The target is a uracil DNA glycosylase superfamily protein from Alphaproteobacteria.

Target sequence: MTYEDVEPLRARYRPAKIKVVFVGESAPAGGAFFYKQTGQVHGQFRQALAPHIGDSPSFVEAFKQAGFYVDDLVLEPVNWLSRSERQAIHDASIASLTKRLRDYDAPLVVAFMKGIAAPVKAAIAASGTPCQFAVVPFPGNGRQGEFRSAMTAIMPRLLNL

Starting minibinder: MTEKERFIEDQAEAARKVRKIAVDKAERYLENGGDREFAIRLLRLYARVLRGSVDLLIELASE

Predicted complex (target, then binder):
């Protein structure tokens, strides 16, 4: 298995002005990644958002044009670790996310996993930026319908920034 | 103690926990003739976490 640092790819799709930052736990070790246009996260975001923002020439390009950006709390995969080890990594990653949020200066941050809501809120607070916060369920593990319902509920906030 | 100082102390403690996890696991893999790639991934994770903490602390100190 060959390591790939996905951060350069993520950066290619960063909007000039970020309206919404979506924050996940981490990139999975298995090669699926939102900006590779593969996996459950990409598919569920596309299903929820493409009716509103389009998907041409690709969904990730439309996503960028809408002012949306996907980030992660932890910038390396953590699925190899126990739950307690992941918690320690989450806590230690608050500083990194804080710095990135200061740079993004986005008016809205959406965590898309309930289990990371606390460290994401902590990073927002430490960043000192005025932004709103929302949490939606993880778009997988049988919670896909709940994810789409939650996204629909916050859709007016996403589109009217 | 200010909120900023408390945040810095909490992040330093969190980083120390991560260092122990990553180094201890990597050493066990290397000692057992284990998966070298797995050990490298653990050390890479620690390096990323440490870099993030240091970068923020430098930025805050520069204000």
């Amino acid at each position: 298995m060959t390591y790939e640092d996905v951060e350069p790819l993520r950066a290619r799709y960063r909007p000039a002005k970020i309206k919404v930052v979506f924050v996940g736990e981490s990139a999975p070790a298995g090669g699926a990644f939102f900006y590779k246009q593969t996996g459950q996260v990409h598919g569920q975001f596309r299903q929820a958002l493409a009716p509103h923002i389009g998907d041409s020439p690709s969904f990730v390009e439309a996503f960028k044009q809408a002012g949306f950006y996907v980030d992660d709390l932890v910038l390396e995969p953590v699925n190899w670790l126990s739950r307690s080890e992941r918690q320690a990594i989450h806590d230690a990653s608050i500083a990194s996310l804080t710095k990135r949020l200061r740079d993004y200066d986005a008016p809205l941050v959406v965590a898309f996993m309930k289990g990371i809501a606390a460290p994401v809120k902590a990073a927002i607070a430490a960043s000192g930026t005025p932004c709103q916060f929302a949490v939606v369920p993880f778009p997988g593990n049988g919670r896909q319908g709940e994810f789409r319902s939650a996204m629909t509920a916050i859709m007016p906030r996403l589109l009217n920034l | 103690m200010t909120e900023k100082e408390r945040f810095i102390e909490d992040q330093a403690e969190a980083a120390r926990k991560v260092r122990k996890i990553a180094v201890d696991k990597a050493e066990r893999y290397l000692e057992n003739g284990g998966d070298r790639e797995f050990a490298i991934r653990l050390l890479r994770l620690y390096a990323r976490v440490l870099r993030g903490s240091v970068d923020l602390l430098i930025e805050l100190a520069s204000e």

Every structure here is computed, and every verdict on binding comes from a prediction about the interface, not from a measurement.

## Candidate 1

We begin in the binder's first helix, where changing glutamine 11 to methionine is predicted to destabilize the complex greatly. Gln11 hydrogen-bonds to the target backbone at Asp91 and Ala95 while resting against Ile94 and Ala95. Methionine keeps the packing but has no side-chain amide, so the lost hydrogen bonds are the likely cost.

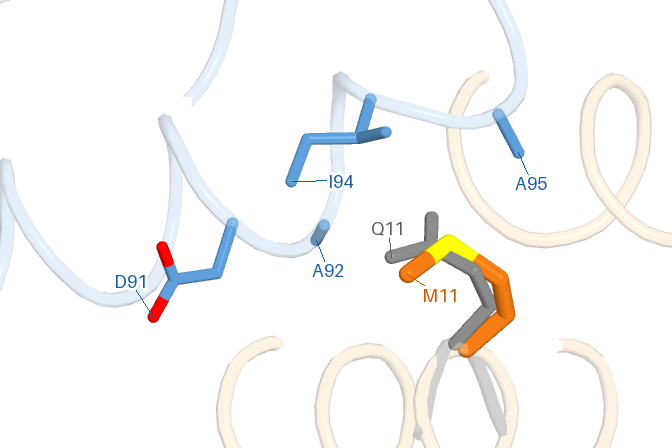
Glutamine 11 to methionine, with the old side chain in gray, the new one in orange, and target Asp91, Ala92, Ile94 and Ala95 in blue. These views use one predicted model apiece and draw its polar contacts as dashes; the description keeps to bonds found in a majority of the models.

## Candidate 2

Next come valine 18 to tryptophan and arginine 44 to tryptophan, together predicted to destabilize the complex. Trp18 keeps valine's contacts with target Ile89 and Ala92 and also reaches Leu81. Trp44, however, gives up arginine's hold on target Tyr3 and Glu76, and binder Arg41 leaves target Trp80. The losses may outweigh the gain, though we cannot separate the two replacements.

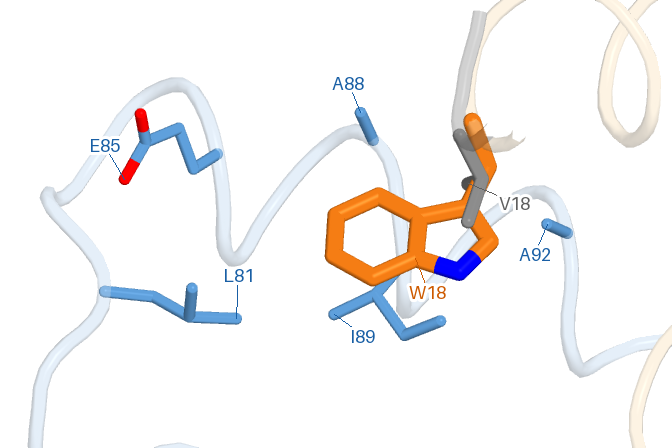
Valine 18 to tryptophan, beside target Leu81, Glu85, Ala88, Ile89 and Ala92.

## Candidate 3

Pairing alanine 14 to arginine with leucine 56 to glutamate is predicted to destabilize the complex severely. Ala14 sits against target Asp91 and Ala92, and Leu56 against target Ala95, Thr98 and Lys99. The altered binder cannot be placed reliably, so we have no new contacts to read. Plausibly, charged side chains are a poor match for one or both of these packed sites.

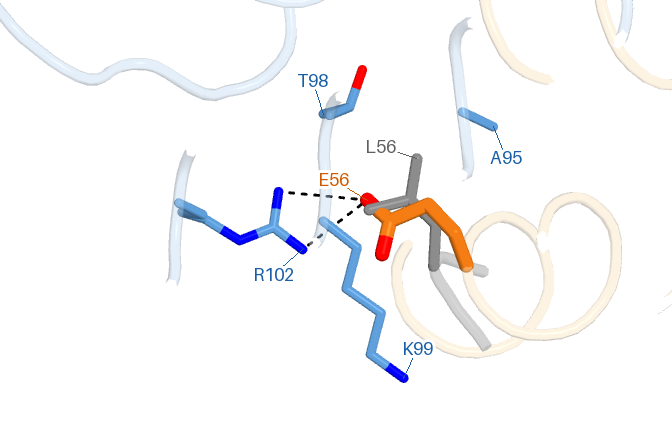
Leucine 56 to glutamate, with target Ala95, Thr98, Lys99 and Arg102.

## Candidate 4

In the second helix, glycine 52 to glutamine is predicted to destabilize the complex. Glycine only grazes target Ala95 and Ser96, whereas glutamine settles against Ser96. Meanwhile, binder Arg44 loses target Tyr3 and Glu76, and binder Arg48 loses its salt bridge to target Asp5. The added bulk may nudge the helix away from those partners.

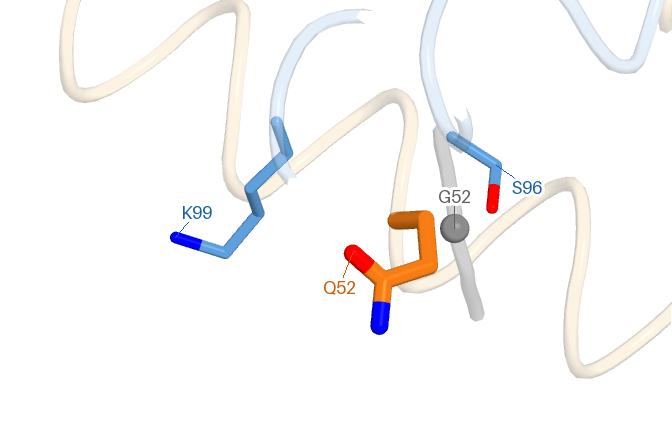
Glycine 52 to glutamine, near target Ser96 and Lys99.

## Candidate 5

With valine 18 to leucine and glutamate 63 to arginine, the prediction is a strongly destabilized complex. Leu18 retains target Ile89 and Ala92 and adds Ala88. At the binder's tail, Glu63 forms a salt bridge with target Arg102, but Arg63 finds no lasting partner. Turning attraction into repulsion is a reasonable suspect, although the leucine could contribute too.

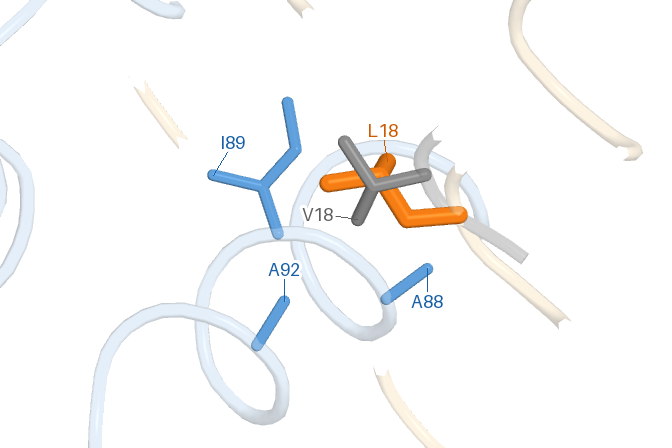
Valine 18 to leucine, with target Ala88, Ile89 and Ala92.

## Candidate 6

Now take glutamine 11 to tyrosine with valine 49 to phenylalanine, a combination predicted to destabilize the complex sharply. Tyr11 loses glutamine's backbone hydrogen bonds and merely brushes target Ala95. Phe49 touches target Ala92, just as valine does. Binder Phe7 gains target Ala95, and binder Arg48 gains a hydrogen bond to the backbone of target Leu75, but these apparently cannot compensate.

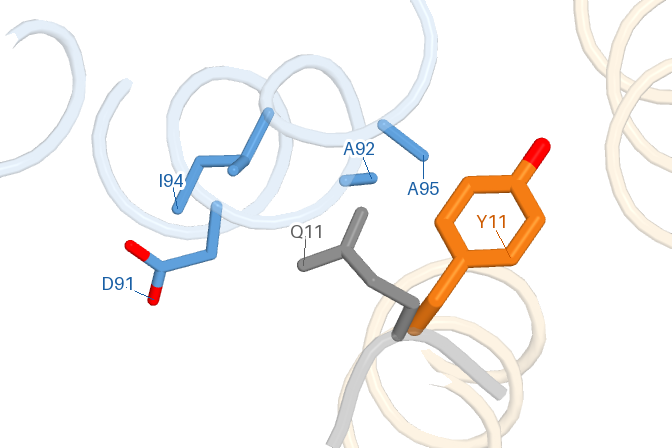
Glutamine 11 to tyrosine, alongside target Asp91, Ala92, Ile94 and Ala95.

## Candidate 7

Glutamine 11 to lysine and arginine 48 to proline are jointly predicted to destabilize the complex greatly. No trustworthy bound arrangement emerges, so we can only reason from chemistry. Lysine lacks the amide that bonds to the target backbone. Proline cannot reproduce arginine's salt bridges to target Asp5 and Glu76, and it may also distort the binder's second helix.

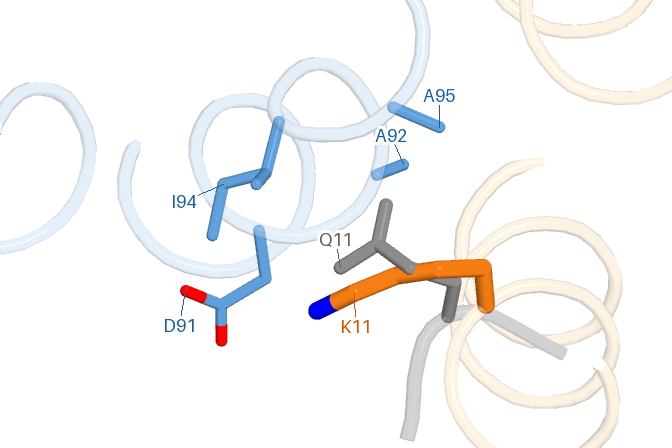
Glutamine 11 to lysine, with target Asp91, Ala92, Ile94 and Ala95.

## Candidate 8

For leucine 45 to tyrosine plus arginine 48 to methionine, a large destabilization is predicted. Leu45 nestles among target Glu76, Val78 and Ile89. Tyr45 instead meets target Val74, Leu75 and Glu76, hydrogen-bonding to the Leu75 backbone, while Met48 forfeits arginine's salt bridges and makes no steady contact.

The whole binder shifts. It picks up contacts with target Tyr3 and Ala88, but its Gln11 loses target Ala95 and its Arg41 loses target Trp80. Replacements on one helix can thus disturb the other.

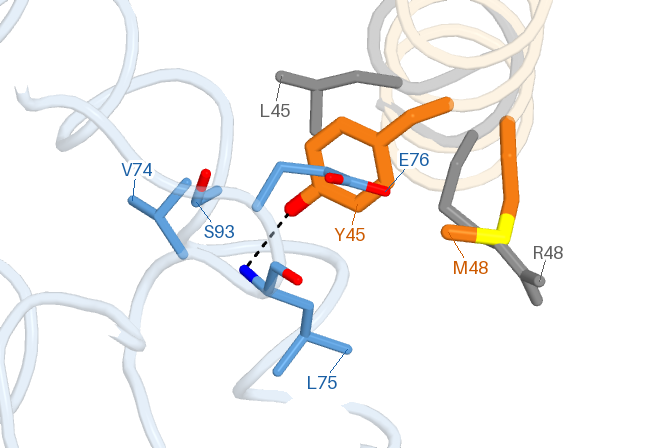
Leucine 45 to tyrosine and arginine 48 to methionine, with the old binder overlaid on the new pose near target Val74, Leu75, Glu76 and Ser93.

## Candidate 9

On its own, arginine 41 to glutamine is predicted to stabilize the complex. Both side chains lie against target Trp80, so the contacts do not explain the gain. One possibility is that a neutral residue eases the crowding of positive charge near binder Arg44 and Arg48. This candidate displaces the starting design as the running best, and Gln41 carries forward.

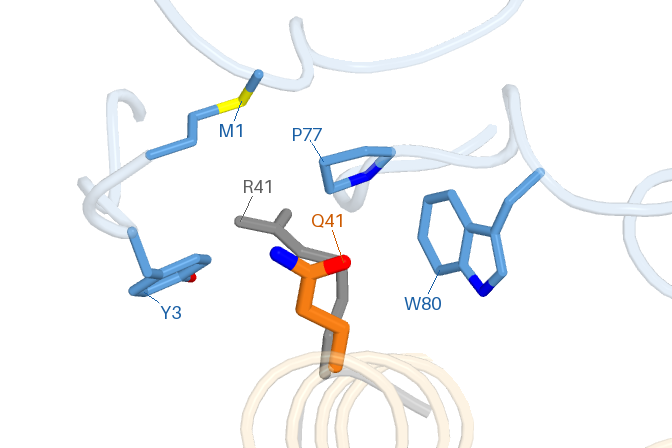
Arginine 41 to glutamine, near target Met1, Tyr3, Pro77 and Trp80.

## Candidate 10

Combining leucine 56 to methionine with glutamate 59 to isoleucine is predicted to stabilize the complex. Met56 keeps leucine's contacts with target Ala95, Thr98 and Lys99 and extends to Arg102. Ile59 gives up glutamate's salt bridges to target Lys99 and Arg102 but still leans on Lys99. Binder Phe7 also gains target Ala95.

Lysine and arginine have long hydrocarbon stems, and covering these may be worth more than exposed salt bridges. Neither replacement can take sole credit, and both join Gln41 in the running best.

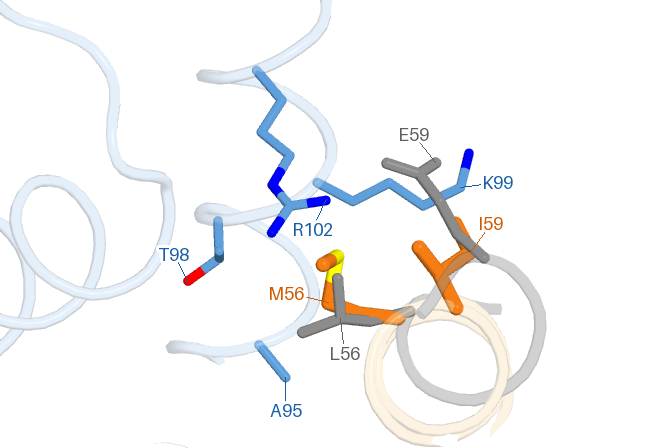
Leucine 56 to methionine and glutamate 59 to isoleucine, with target Ala95, Thr98, Lys99 and Arg102.

## Candidate 11

Changing aspartate 55 to glutamate leaves predicted stability essentially unchanged. Either acid rests against target Lys99, so the extra length seems to offer little, even though binder Gln11 picks up a contact with target Ile94. The running best keeps Asp55.

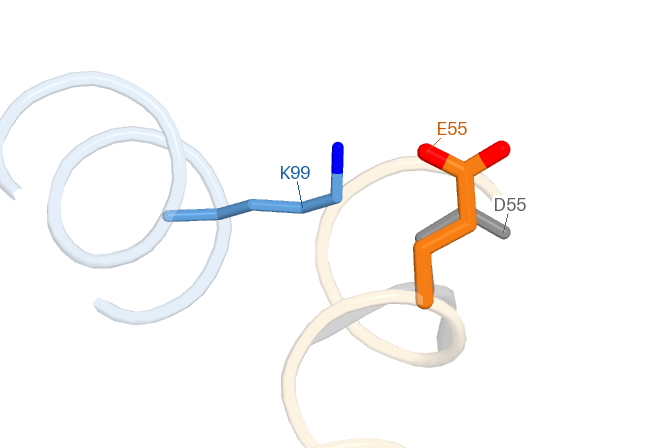
Aspartate 55 to glutamate, beside target Lys99.

## Candidate 12

Here the replacement is leucine 42 to tyrosine, and it is predicted to destabilize the complex strongly. Leucine scarcely reaches target Leu81, whereas tyrosine engages both Trp80 and Leu81, and binder Val18 gains target Ala88. Yet binder Leu45 loses target Val78. The larger ring may win its contacts by unseating a more valuable neighbor.

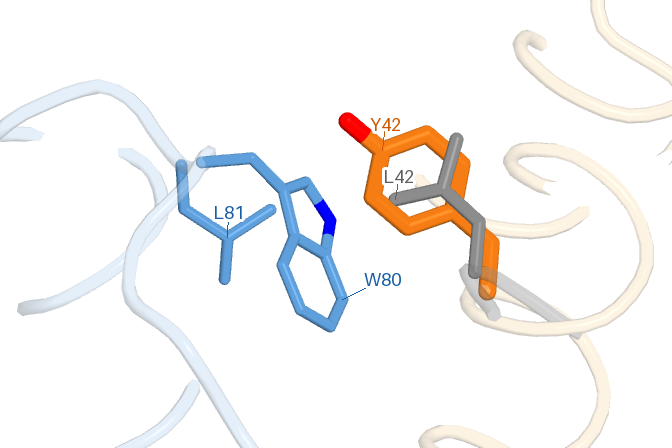
Leucine 42 to tyrosine, with target Trp80 and Leu81.

## Candidate 13

Back in the first helix, alanine 15 to valine is predicted to destabilize the complex. Both residues only skim target Ala92, so the local contact offers no explanation. Elsewhere, alongside some gains, binder Phe38 trades target Trp80 for Met1, and binder Arg44 loses target Tyr3 and Glu76. Valine branches close to the backbone and suits helices less well than alanine, which might underlie the rearrangement.

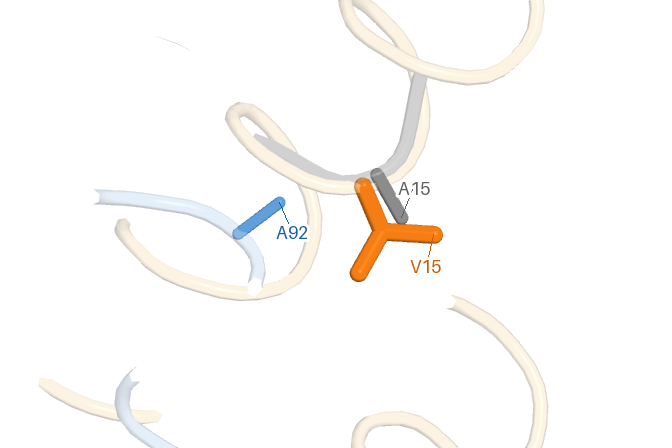
Alanine 15 to valine, next to target Ala92.

## Candidate 14

When we change phenylalanine 7 to arginine, the complex is predicted to be heavily destabilized. The ring covers a nonpolar patch of target Ile94, Ala95 and Ala126, of which arginine retains only Ala126. Binder Gln11 also exchanges its hydrogen bonds to target Asp91 and Ala95 for bonding to the Ala92 backbone. A new salt bridge from binder Asp55 to target Lys99 does not make up the difference. Phe7 probably both buries the patch and helps position Gln11.

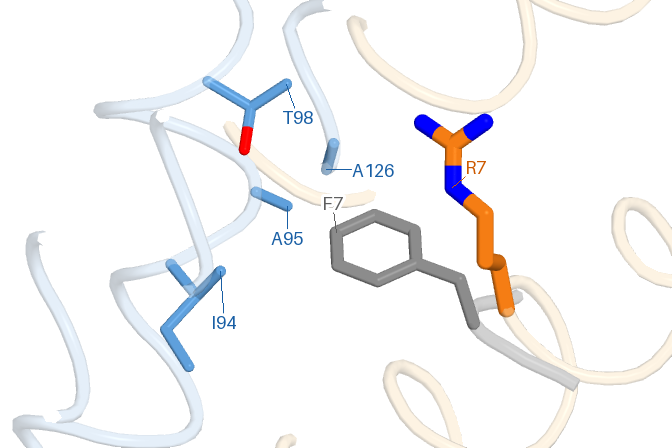
Phenylalanine 7 to arginine, with target Ile94, Ala95, Thr98 and Ala126.

## Candidate 15

Glutamate 27 to threonine, together with leucine 45 to isoleucine, is predicted to destabilize the complex severely. Binder position 27 has no steady target contact in either form. Ile45 keeps target Glu76 and gains Pro77 but lets go of Val78 and Ile89. Binder Arg44 also loses target Glu76, while binder Ser53 gains a hydrogen bond to the backbone of target Ala92. Leucine's shape may matter here, though threonine could also weaken the first helix.

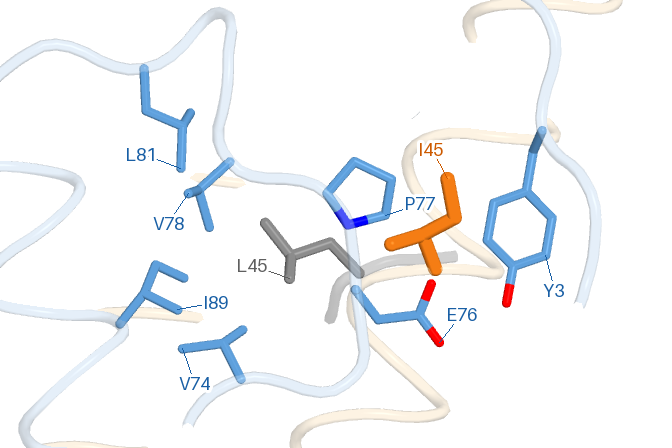
Leucine 45 to isoleucine, among target residues including Glu76, Pro77, Val78 and Ile89.

## Candidate 16

This time arginine 19 to glycine accompanies leucine 45 to isoleucine, and the predicted destabilization is again large. Neither residue at binder position 19 holds on to the target. Ile45 now meets target Tyr3, Glu76 and Trp80, once more missing Val78 and Ile89, and binder Phe38 and Arg44 lose their usual partners. The repeated pattern points toward isoleucine, but it never appears alone, and glycine can loosen a helix.

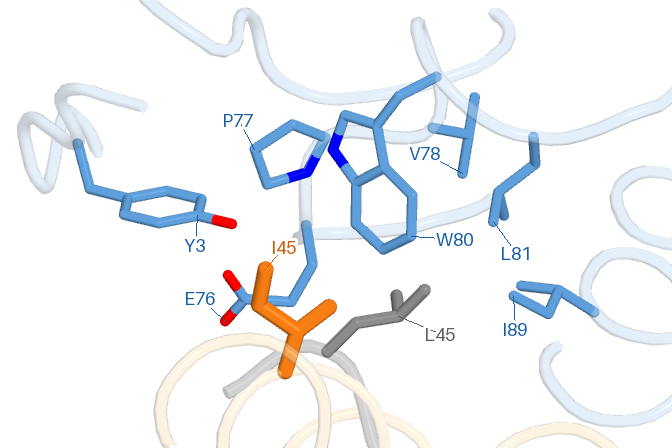
Leucine 45 to isoleucine, with target residues including Tyr3, Glu76, Val78, Trp80 and Ile89.

## Candidate 17

The replacements lysine 25 to glutamate and glutamate 63 to aspartate are predicted to destabilize the complex greatly. Lys25 forms a salt bridge with target Glu85, whereas Glu25 has no steady partner. Asp63 preserves the bridge to target Arg102, and elsewhere binder Leu45 slips off target Val78. The charge reversal looks the likelier cause, although this pair cannot prove it.

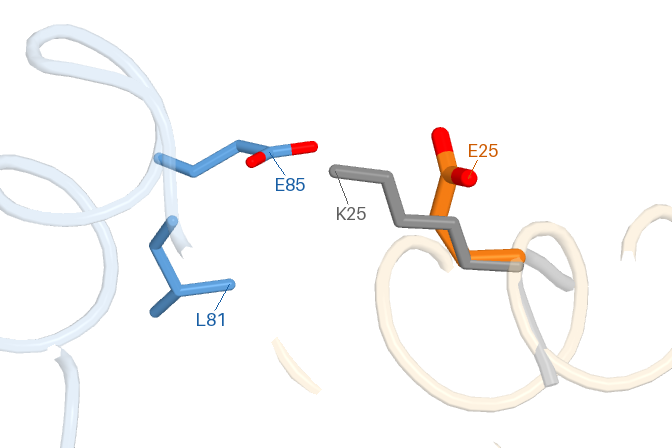
Lysine 25 to glutamate, near target Leu81 and Glu85.

## Candidate 18

Serine 62 to lysine is predicted to leave the complex about as stable as before. Neither side chain engages the target consistently, which fits the neutral result. The running best keeps Ser62.

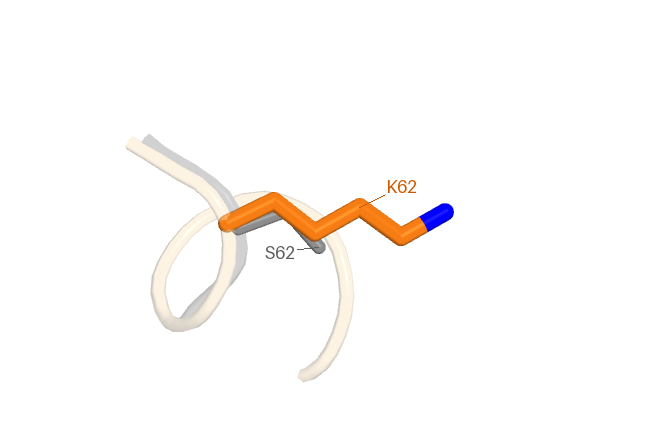
Serine 62 to lysine, with no target residue close enough to draw.

## What the target wants

The best design overall is candidate 10, which carries arginine 41 to glutamine, leucine 56 to methionine and glutamate 59 to isoleucine. Its interface is modelled with confidence, and its complex is predicted to be far more stable than the starting one.

Final sequence: MTEKERFIEDQAEAARKVRKIAVDKAERYLENGGDREFAIQLLRLYARVLRGSVDMLIILASE

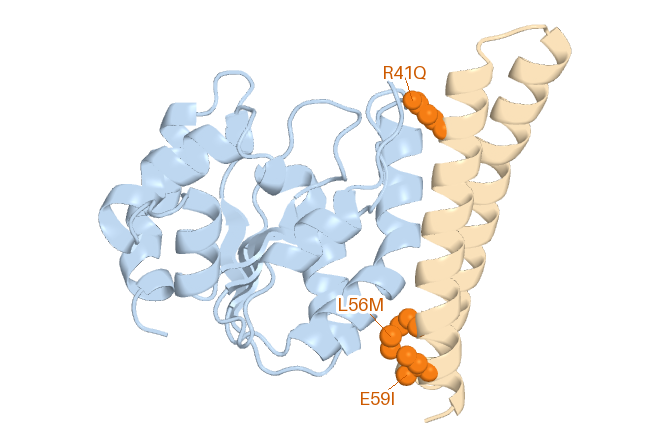
The whole final complex, with the target in pale blue, the binder in pale orange, and side chains that differ from the start as orange spheres.

On the binder's first helix, the predictions favor a nonpolar ring at position 7, over target Ile94, Ala95 and Ala126, and glutamine at 11, bonding to the target backbone at Asp91 and Ala95. Single replacements support both, as well as alanine at 15. Paired replacements suggest, less firmly, keeping positions 14 and 18 compact and position 25 positive, opposite target Glu85.

On the second helix, they favor neutral glutamine at 41 and appear to favor leucine at 45, fitted against target Val78 and Ile89. Arginines at 44 and 48 suit the acidic region around target Glu76, with Arg48 also bridging to target Asp5. Near target Lys99 and Arg102, the preferred combination is nonpolar methionine and isoleucine at binder positions 56 and 59, with an acid retained at 63.

The predictions argue against reversing charges in salt bridges, placing proline or new glycines within the helices, and adding bulk at binder positions 15, 42 or 52. Above all, they favor extra packing only when it leaves binder Gln11, Leu45, Arg44 and Arg48 seated against their partners.